User: How can a small helical binder hold a surface where exposed hydrophobic side chains lie among polar loops and charged residues? The target is an L-fucosyltransferase from Pleocyemata, possibly just one domain.

Target sequence: MKFLPPTIIPPTSWVKYSKQWHGLRLPVITCRPQGRLGNLMGEYATMYSLKRHYNVTVVMNKEFKKKIKHIFLNTSLPDIPASAGHSKFTDWTPVKNIGSRANYAPIELAAAGLLGAKNFVMTEYSFEIQMFNQFKEEVRKEFTFAPTYTTKANGFLSKIMENRSSELPDPVFVGFHIRRTDYKRFIKIVFGGRLPETAYYTRALSHYRTKFPDAAVFIVASDDLKYARSELDQYHDVFFSPGFSPGEDMALLASCNHSIITVGSYGFWSAYLAGGEVVYADVKTKIEYRFSRKMYEKSGLDNFIPLPID

Starting minibinder: MVQEALEKFDERVLEVGRRSKKEIIDALENGTEEEAERLYEETLRKFQELDDELNRKFKEYRKEGLI

A model of the two together, with the target as the first chain:
């Protein structure tokens, strides 16, 4: 099995146009929002990386912005100008992932000016870690949580610190995200793999307990809290989010020092924003998926540590 | 078998991109804007044809229980 990475077109091949669309230099690129918070963040980061790689006009559309503006207040991509009016993207040229989701050749050609001075819309879960990880510090800054989110996260962690025995070392918080519900079907049916379960959780806990003896404190968030509690509630060093909103739980996990994740985009972003070590499940699949070991290693994620699920 | 077929398909998508890049740059440097515009449309059509082929392949794989 071989995964082909996206190709970055060299600057000597770029074409610049003087033509404009509502005051913006063509070509103009935006993205149709698809999926939930983690998918939207990947789509935004991919848009951001196109602007950074190609110095091409990249804009936020109204539909996309509505989905994230309440969580992230400081995103820098400019809005489509009001003079452009409503857009259903009917007359925009679609550019999309073709193949195993690793090939963005049409998007790169468009960004380089090699498909003309047109409006382009990315339409198929455009989420390329290889492209945006080259700007990881900038991307983390783009995803600065609104203060209410960080205040809630810090309040939660502070209560744990206040109740902690003075005989224990200062805690090292480890975010622990468990994705279950829709991924039960998605992993099996689309990629032919298995969800990580008890064996993986045990290994992941052991990794941080060994690295930070008596200091590791695990903060669990999950789309299936009953399952997560049934697996982890016996441990004195494990604390659970009560199921805050998606943005609030992500801010909580991102406020931790290190991370354990399972599958999916939400866990990825929770760990990526936290900025420490990331233990992840090495899920084996028949069809390569975006959050595989191979994809993470090719993307330059030096702080991501695979653990077996068996 | 399915994975190997998808990898070969991905190579075809990338090759269309590489070849189209060369042709378009040549048209912009040594040809006309009209030539370049035709190549933009042809490139988008080639990608659409590949996407259509892939969707048919996935439909077949699902019928056969391979994915």
């Amino acid at each position: 099995m071989k995964f082909l990475p996206p190709t970055i077109i060299p600057p000597t091949s770029w074409v610049k146009y003087s033509k404009q669309w509502h005051g913006l230099r063509l070509p103009v690129i935006t993205c149709r929002p698809q999926g939930r918070l983690g998918n939207l963040m990947g789509e935004y980061a991919t848009m951001y990386s196109l602007k950074r790689h190609y110095n091409v006009t990249v804009v936020m559309n109204k539909e996309f912005k509505k989905k994230i503006k309440h969580i992230f207040l400081n995103t820098s991509l400019p809005d489509i100008p009001a003079s452009a009016g409503h857009s259903k993207f009917t007359d925009w040229t679609p550019v999309k992932n073709i193949g195993s989701r690793a090939n963005y050749a049409p998007i790169e050609l468009a960004a380089a000016g090699l498909l003309g001075a047109k409006n382009f819309v990315m339409t198929e879960y455009s989420f390329e870690i290889q492209m945006f990880n080259q700007f990881k510090e900038e991307v983390r800054k783009e995803f600065t949580f609104a203060p209410t989110y960080t205040t809630k996260a810090n309040g939660f962690l502070s209560k744990i610190m206040e109740n902690r025995s003075s005989e224990l070392p200062d805690p090292v918080f480890v975010g622990f995200h468990i994705r279950r519900t829709d991924y039960k079907r998605f992993i099996k049916i689309v990629f032919g793999g298995r969800l990580p379960e008890t064996a993986y959780y045990t290994r992941a806990l052991s990794h941080y307990r060994t690295k930070f003896p008596d200091a590791a404190v695990f903060i669990v968030a999950s789309d299936d809290l009953k399952y997560a509690r049934s697996e982890l509630d016996q441990y004195h060093d494990v604390f659970f989010s009560p199921g805050f909103s998606p943005g609030e739980d992500m801010a909580l996990l991102a406020s931790c020092n290190h991370s354990i994740i399972t599958v999916g985009s939400y866990g990825f972003w929770s760990a990526y924003l936290a900025g420490g070590e990331v233990v992840y499940a090495d899920v084996k699949t028949k069809i390569e998926y975006r959050f595989s070991r191979k994809m993470y290693e090719k993307s330059g994620l030096d702080n991501f540590i695979p653990l077996p699920i068996d | 078998m399915v994975q190997e077929a998808l990898e070969k398909f991905d190579e075809r998508v990338l090759e269309v991109g590489r070849r189209s890049k060369k042709e378009i740059i040549d048209a912009l440097e040594n040809g006309t804007e009209e030539e370049a515009e035709r190549l933009y449309e042809e490139t988008l059509r080639k990608f659409q044809e590949l996407d259509d082929e892939l969707n048919r392949k996935f439909k077949e794989y699902r019928k056969e229980g391979l994915i």

Expert: It has to cover nonpolar surface while giving partners to any polar groups it buries. All structures and binding outcomes here are computed, not measured.

User: Suppose the binder takes p.Leu44Val + p.Phe47Ser. What happens to binding?

Expert: Predicted binding drops sharply, so the start remains the current lead. In its second helix, Leu44 rests on target Thr93, and Phe47 covers target Ile98, Pro106 and Leu109. Shrinking both probably removes hydrophobic support, but the variant cannot be placed reliably.

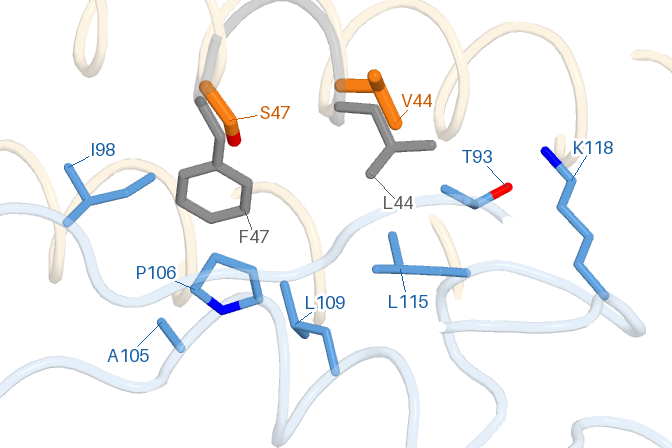
p.Leu44Val + p.Phe47Ser overlaid on the earlier pose near target Thr93, Ile98 and Pro106, with old side chains gray, new ones orange and target residues blue. These views use one predicted model apiece and draw its polar contacts as dashes; a bond that most other predictions lack is treated as absent in the text.

User: What would you expect from p.Val13Phe?

Expert: Expect weaker binding. This first-helix position keeps target Ile98 and reaches Asn103, but binder Phe9 loses target Ile98 and binder Leu14 loses target Leu4. The ring may crowd its neighbours, and valine stays.

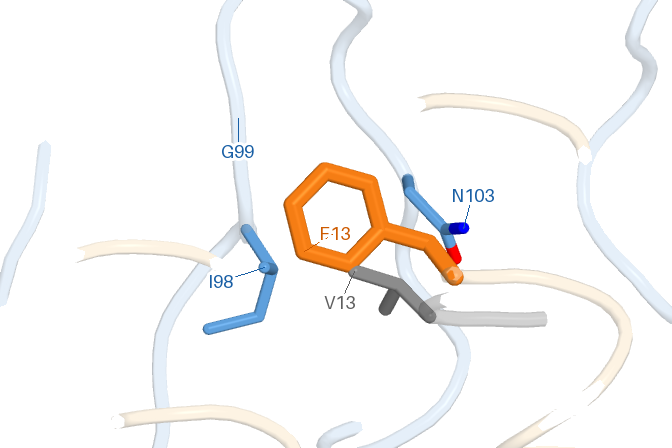
p.Val13Phe beside target Ile98, Gly99 and Asn103.

User: How does p.Arg62His look?

Expert: Promising: modelled binding improves, making this the current lead. Binder Arg62, in the second helix, has no consistent partner, whereas histidine grazes target Ile189. Binder Leu66 also gains a backbone hydrogen bond to target Lys286, so the benefit may be indirect.

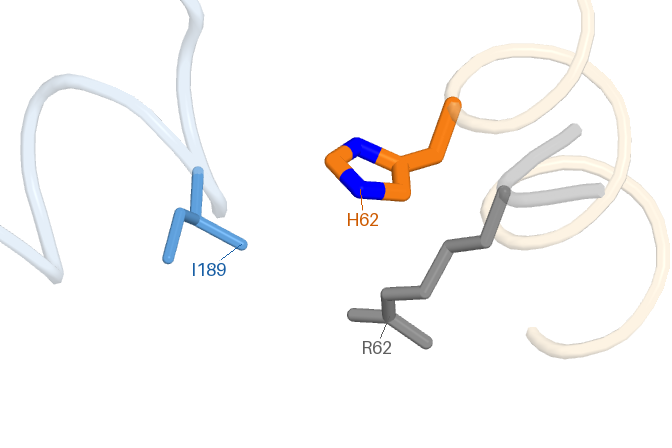
p.Arg62His beside target Ile189.

User: Does p.Asp10Gln + p.Tyr40Trp bind more tightly than the current lead?

Expert: No, predicted binding is far weaker. In the binder's first helix, Asp10 hydrogen-bonds to both the backbone and side chain of target Ser100; glutamine loses the former, though it has a backbone bond with target Asn103. In the second helix, tryptophan gives up Tyr40's hydrogen bond to target Tyr17 and contact with target Leu114. Either mutation could be responsible.

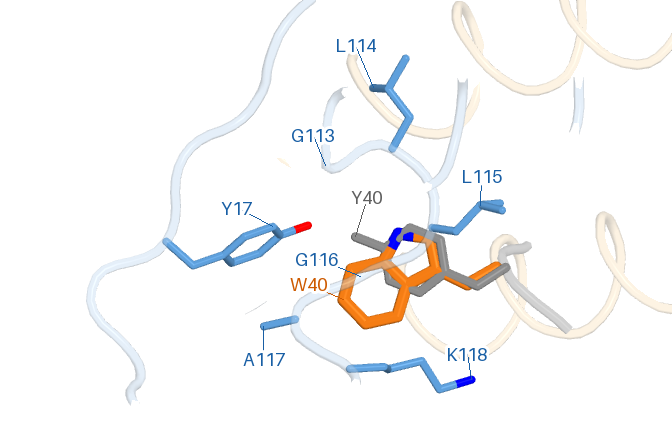
p.Tyr40Trp among target Tyr17, Leu114 and Leu115.

User: Would p.Asp10Glu + p.Leu28Met be a stronger or weaker candidate?

Expert: Much weaker, by prediction. The longer acid trades the bonds to target Ser100 for a salt bridge with Arg101. Binder Met28, in the first helix, keeps target Val15 and adds Tyr17, while binder Ile67 leaves target Ile287. The new contacts apparently do not compensate.

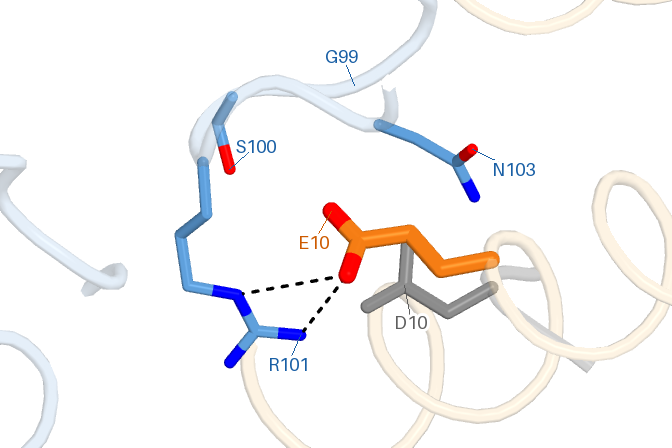
p.Asp10Glu near target Ser100 and Arg101.

User: What happens to binding with p.Gln3Glu + p.Leu44Gln + p.Phe47Met?

Expert: Computed binding falls steeply. Binder Gln3 only brushes target Lys286 and Lys294, whereas binder Leu44 and Phe47 cover target Thr93 and the Ile98 patch. Adding polarity and removing the ring may undermine that packing, but the new pose is too uncertain to tell.

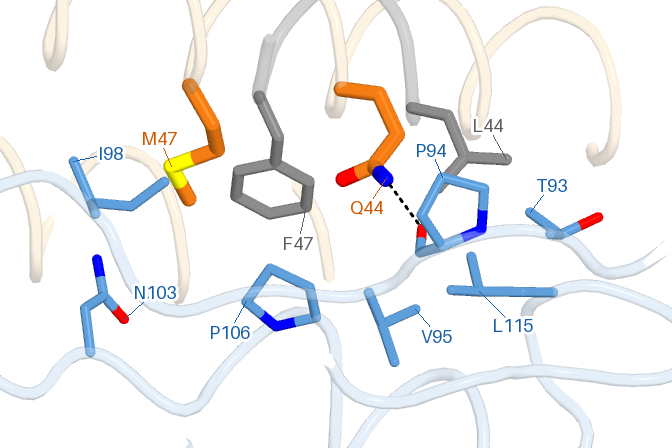
p.Leu44Gln + p.Phe47Met near target Thr93, Ile98 and Pro106.

User: What should I expect from p.Gln3Ser + p.His62Asn + p.Ile67Leu?

Expert: Expect weaker binding. Binder Ser3 and Asn62 lose their predecessors' light contacts. The terminal leucine still meets target Ile287, but binder Leu6 no longer does, suggesting that this end loosens.

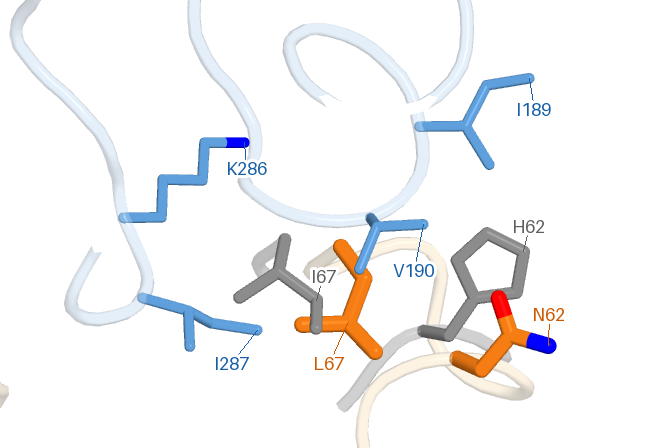
p.His62Asn + p.Ile67Leu near target Ile189, Lys286 and Ile287.

User: How does p.Tyr40Ile + p.Leu44Met look?

Expert: Unremarkable: predicted binding is about the same, and the current lead stands. Both new side chains settle against target Leu115. That may offset the losses, which include the hydrogen bond to target Tyr17 and binder Glu41's salt bridge with target Lys118.

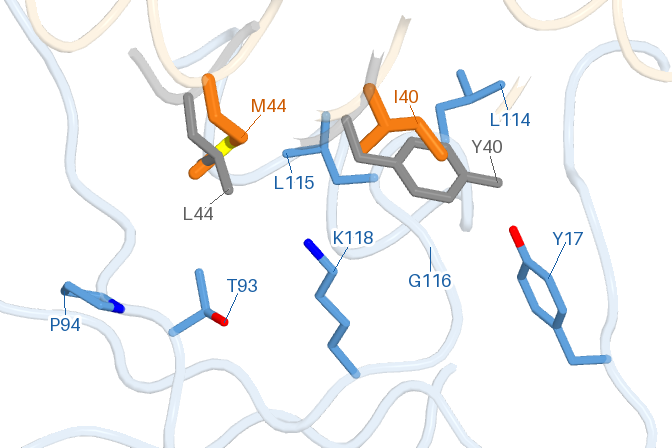
p.Tyr40Ile + p.Leu44Met near target Tyr17, Thr93 and Leu115.

User: Does p.Asp10Gln + p.His62Trp bind more tightly?

Expert: No, modelled binding is weaker. Binder Trp62 sits more fully on target Ile189, but binder Gln10 loses the bonds to target Ser100, and binder Ile67 leaves target Ile287. Extra packing seems not to repay those losses.

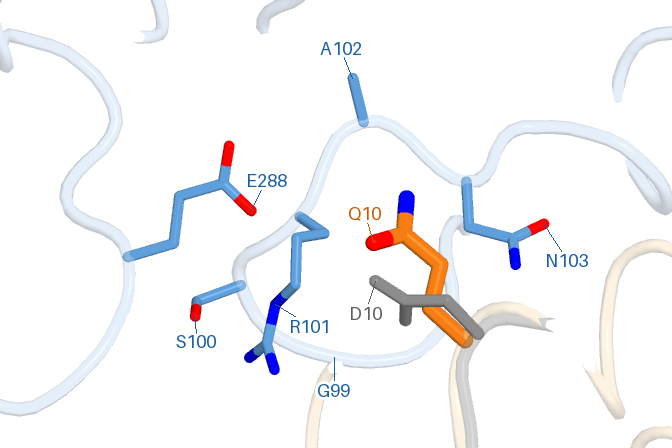
p.Asp10Gln near target Ser100 and Asn103.

User: Would p.Asp10Leu alone be stronger or weaker?

Expert: Far weaker, the prediction says. Leucine leans on target Arg101, and its side chain cannot hydrogen-bond to target Ser100. With nothing else mutated, this points to the value of aspartate's polar contacts.

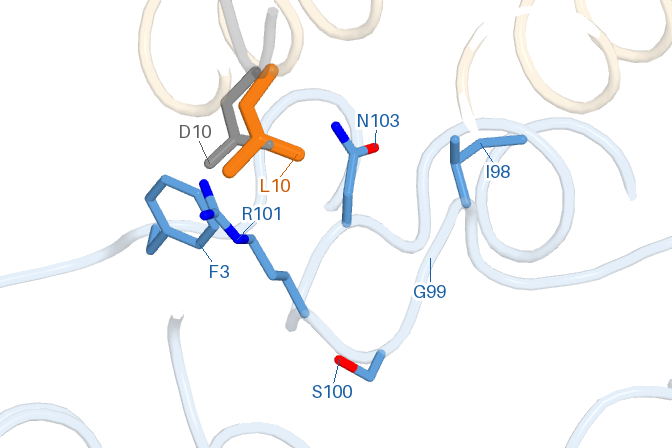
p.Asp10Leu near target Gly99, Ser100 and Arg101.

User: Suppose p.Val2Leu goes in. What happens?

Expert: Predicted binding decreases. At the binder's amino end, valine skims target Lys286 and Ile287. Leucine engages Ile287 more fully, but binder Leu66 loses its backbone bond to target Lys286, perhaps because the added bulk shifts the nearby tail.

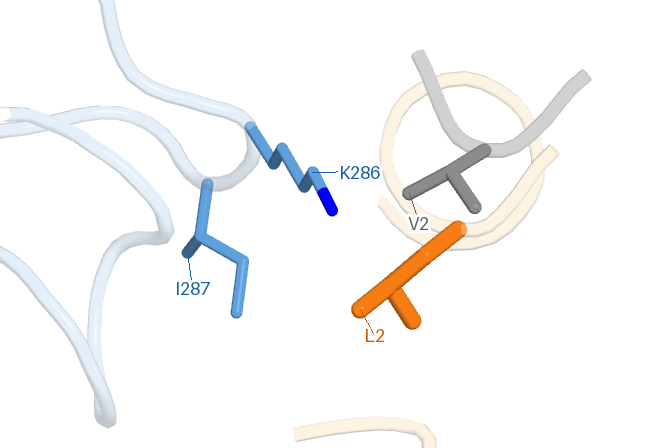
p.Val2Leu beside target Lys286 and Ile287.

User: What would you expect from p.Glu7Asp + p.Tyr40His + p.Asn55Lys?

Expert: Expect stronger binding; this design becomes the current lead. In the binder's second helix, Lys55 replaces an unengaged asparagine and forms a salt bridge with target Glu124, despite lying near target Lys96. Binder His40 keeps target Leu115 and Gly116 without the Tyr17 bond, and neither acid at position 7 has a steady partner. The bridge is a plausible cause, though no design isolates it.

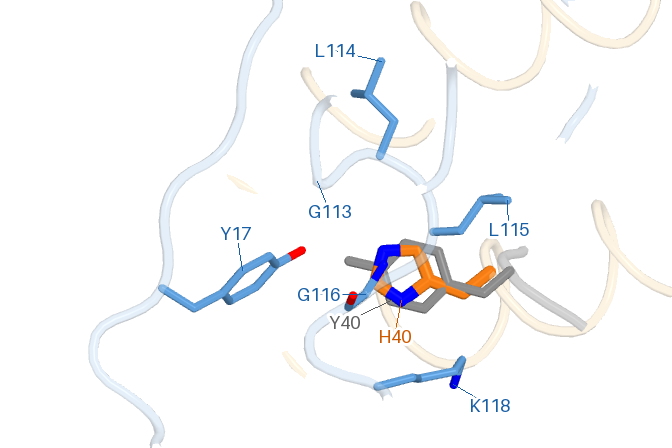
p.Tyr40His near target Tyr17, Leu115 and Gly116.

User: How does p.Asp10Glu + p.Ile67Leu look?

Expert: Neutral, with computed binding essentially unchanged, so neither is kept. Glutamate again swaps target Ser100 for a salt bridge with Arg101, and leucine preserves the contact with target Ile287. Glutamate is thus tolerable in some settings; the contacts do not establish why.

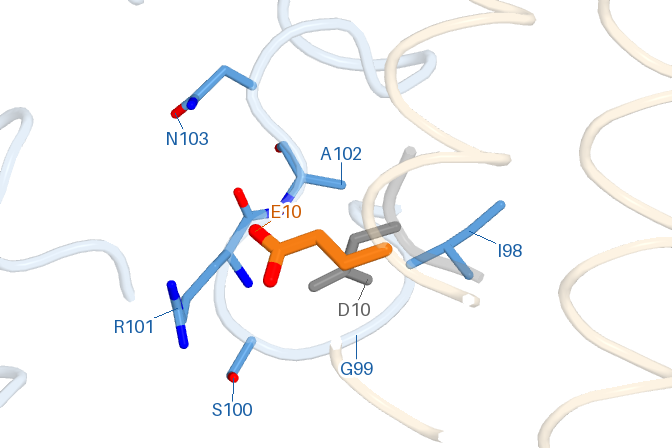
p.Asp10Glu beside target Gly99, Ser100 and Arg101.

User: Does p.Lys21Ala + p.His40Ile bind more tightly than the current lead?

Expert: Yes, it is predicted to, and both mutations carry forward. Binder position 21, in the first helix, switches from target Leu114 to Tyr104, which binder Arg18 now also touches. Binder Ile40 meets target Leu115. The small alanine may let its helix settle toward the tyrosine, but the two effects cannot be separated.

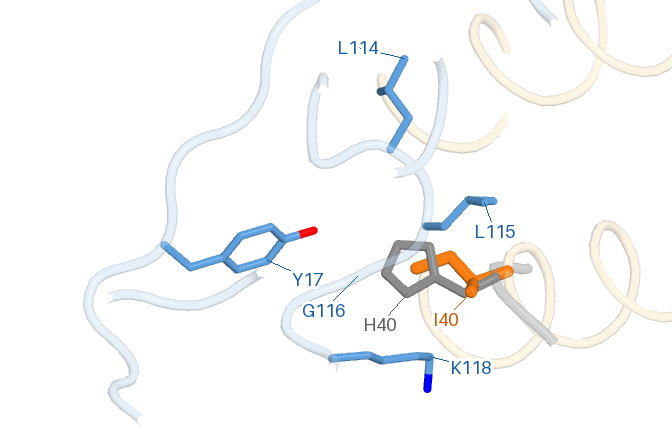
p.His40Ile near target Leu114, Leu115 and Gly116.

User: Would p.Leu14Asn + p.Leu44Met be stronger or weaker?

Expert: Neither; it is modelled as equivalent, and the current lead stays. Binder position 14 exchanges packing against target Ala102 for a hydrogen bond to the backbone of target Tyr104. Binder position 44 moves from target Thr93 to Leu115, which binder Thr43 loses. The trades seem to cancel.

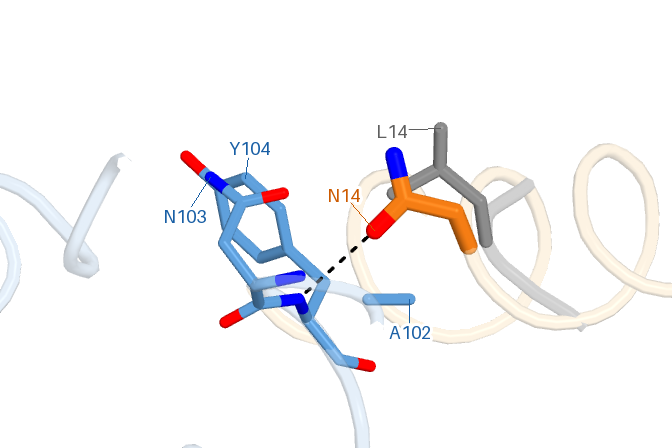
p.Leu14Asn beside target Ala102, Asn103 and Tyr104.

User: What happens with p.Arg18Glu + p.Phe47Met?

Expert: Predicted binding decreases. Binder Glu18 still touches target Tyr104, while binder Met47 keeps target Ile98 and Pro106 but misses Leu109. A flexible chain may cover this patch less well than a ring, though the charge reversal could also matter.

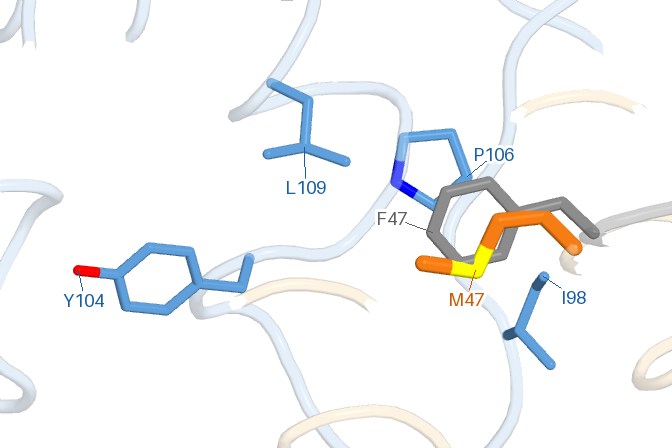
p.Phe47Met near target Ile98, Pro106 and Leu109.

User: Which design is best overall?

Expert: The one carrying p.Glu7Asp + p.Lys21Ala + p.Tyr40Ile + p.Asn55Lys + p.Arg62His relative to the start. Its predicted binding is far better, and its interface is modelled with confidence.

Final sequence: MVQEALDKFDERVLEVGRRSAKEIIDALENGTEEEAERLIEETLRKFQELDDELKRKFKEYHKEGLI

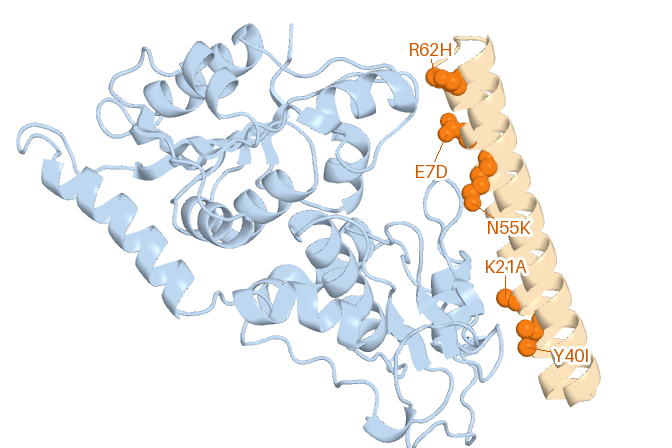
The final complex, with the target pale blue, the binder pale orange and side chains that differ from the start as orange spheres.

User: What does this target want from a binder?

Expert: The predictions favor a hydrophobic centre beside a short polar anchor: binder Phe47 over target Ile98, Pro106 and Leu109, a compact Val13 alongside it, and binder Asp10 hydrogen-bonded to target Ser100. Around these, they favor binder Ile40 on target Leu115, binder Ala21 and Arg18 on target Tyr104, and binder Lys55 opposite target Glu124, although that evidence comes from combined mutations. Binder position 40 needs no hydrogen bond to target Tyr17, and position 62 does better with histidine than arginine.

On the binder, they argue against leucine at position 10 or 2 and phenylalanine at 13. Less directly, they disfavor glutamine at 10 and losing the ring at 47. A larger side chain that gains a contact can still weaken predicted binding, so check what its neighbours lose.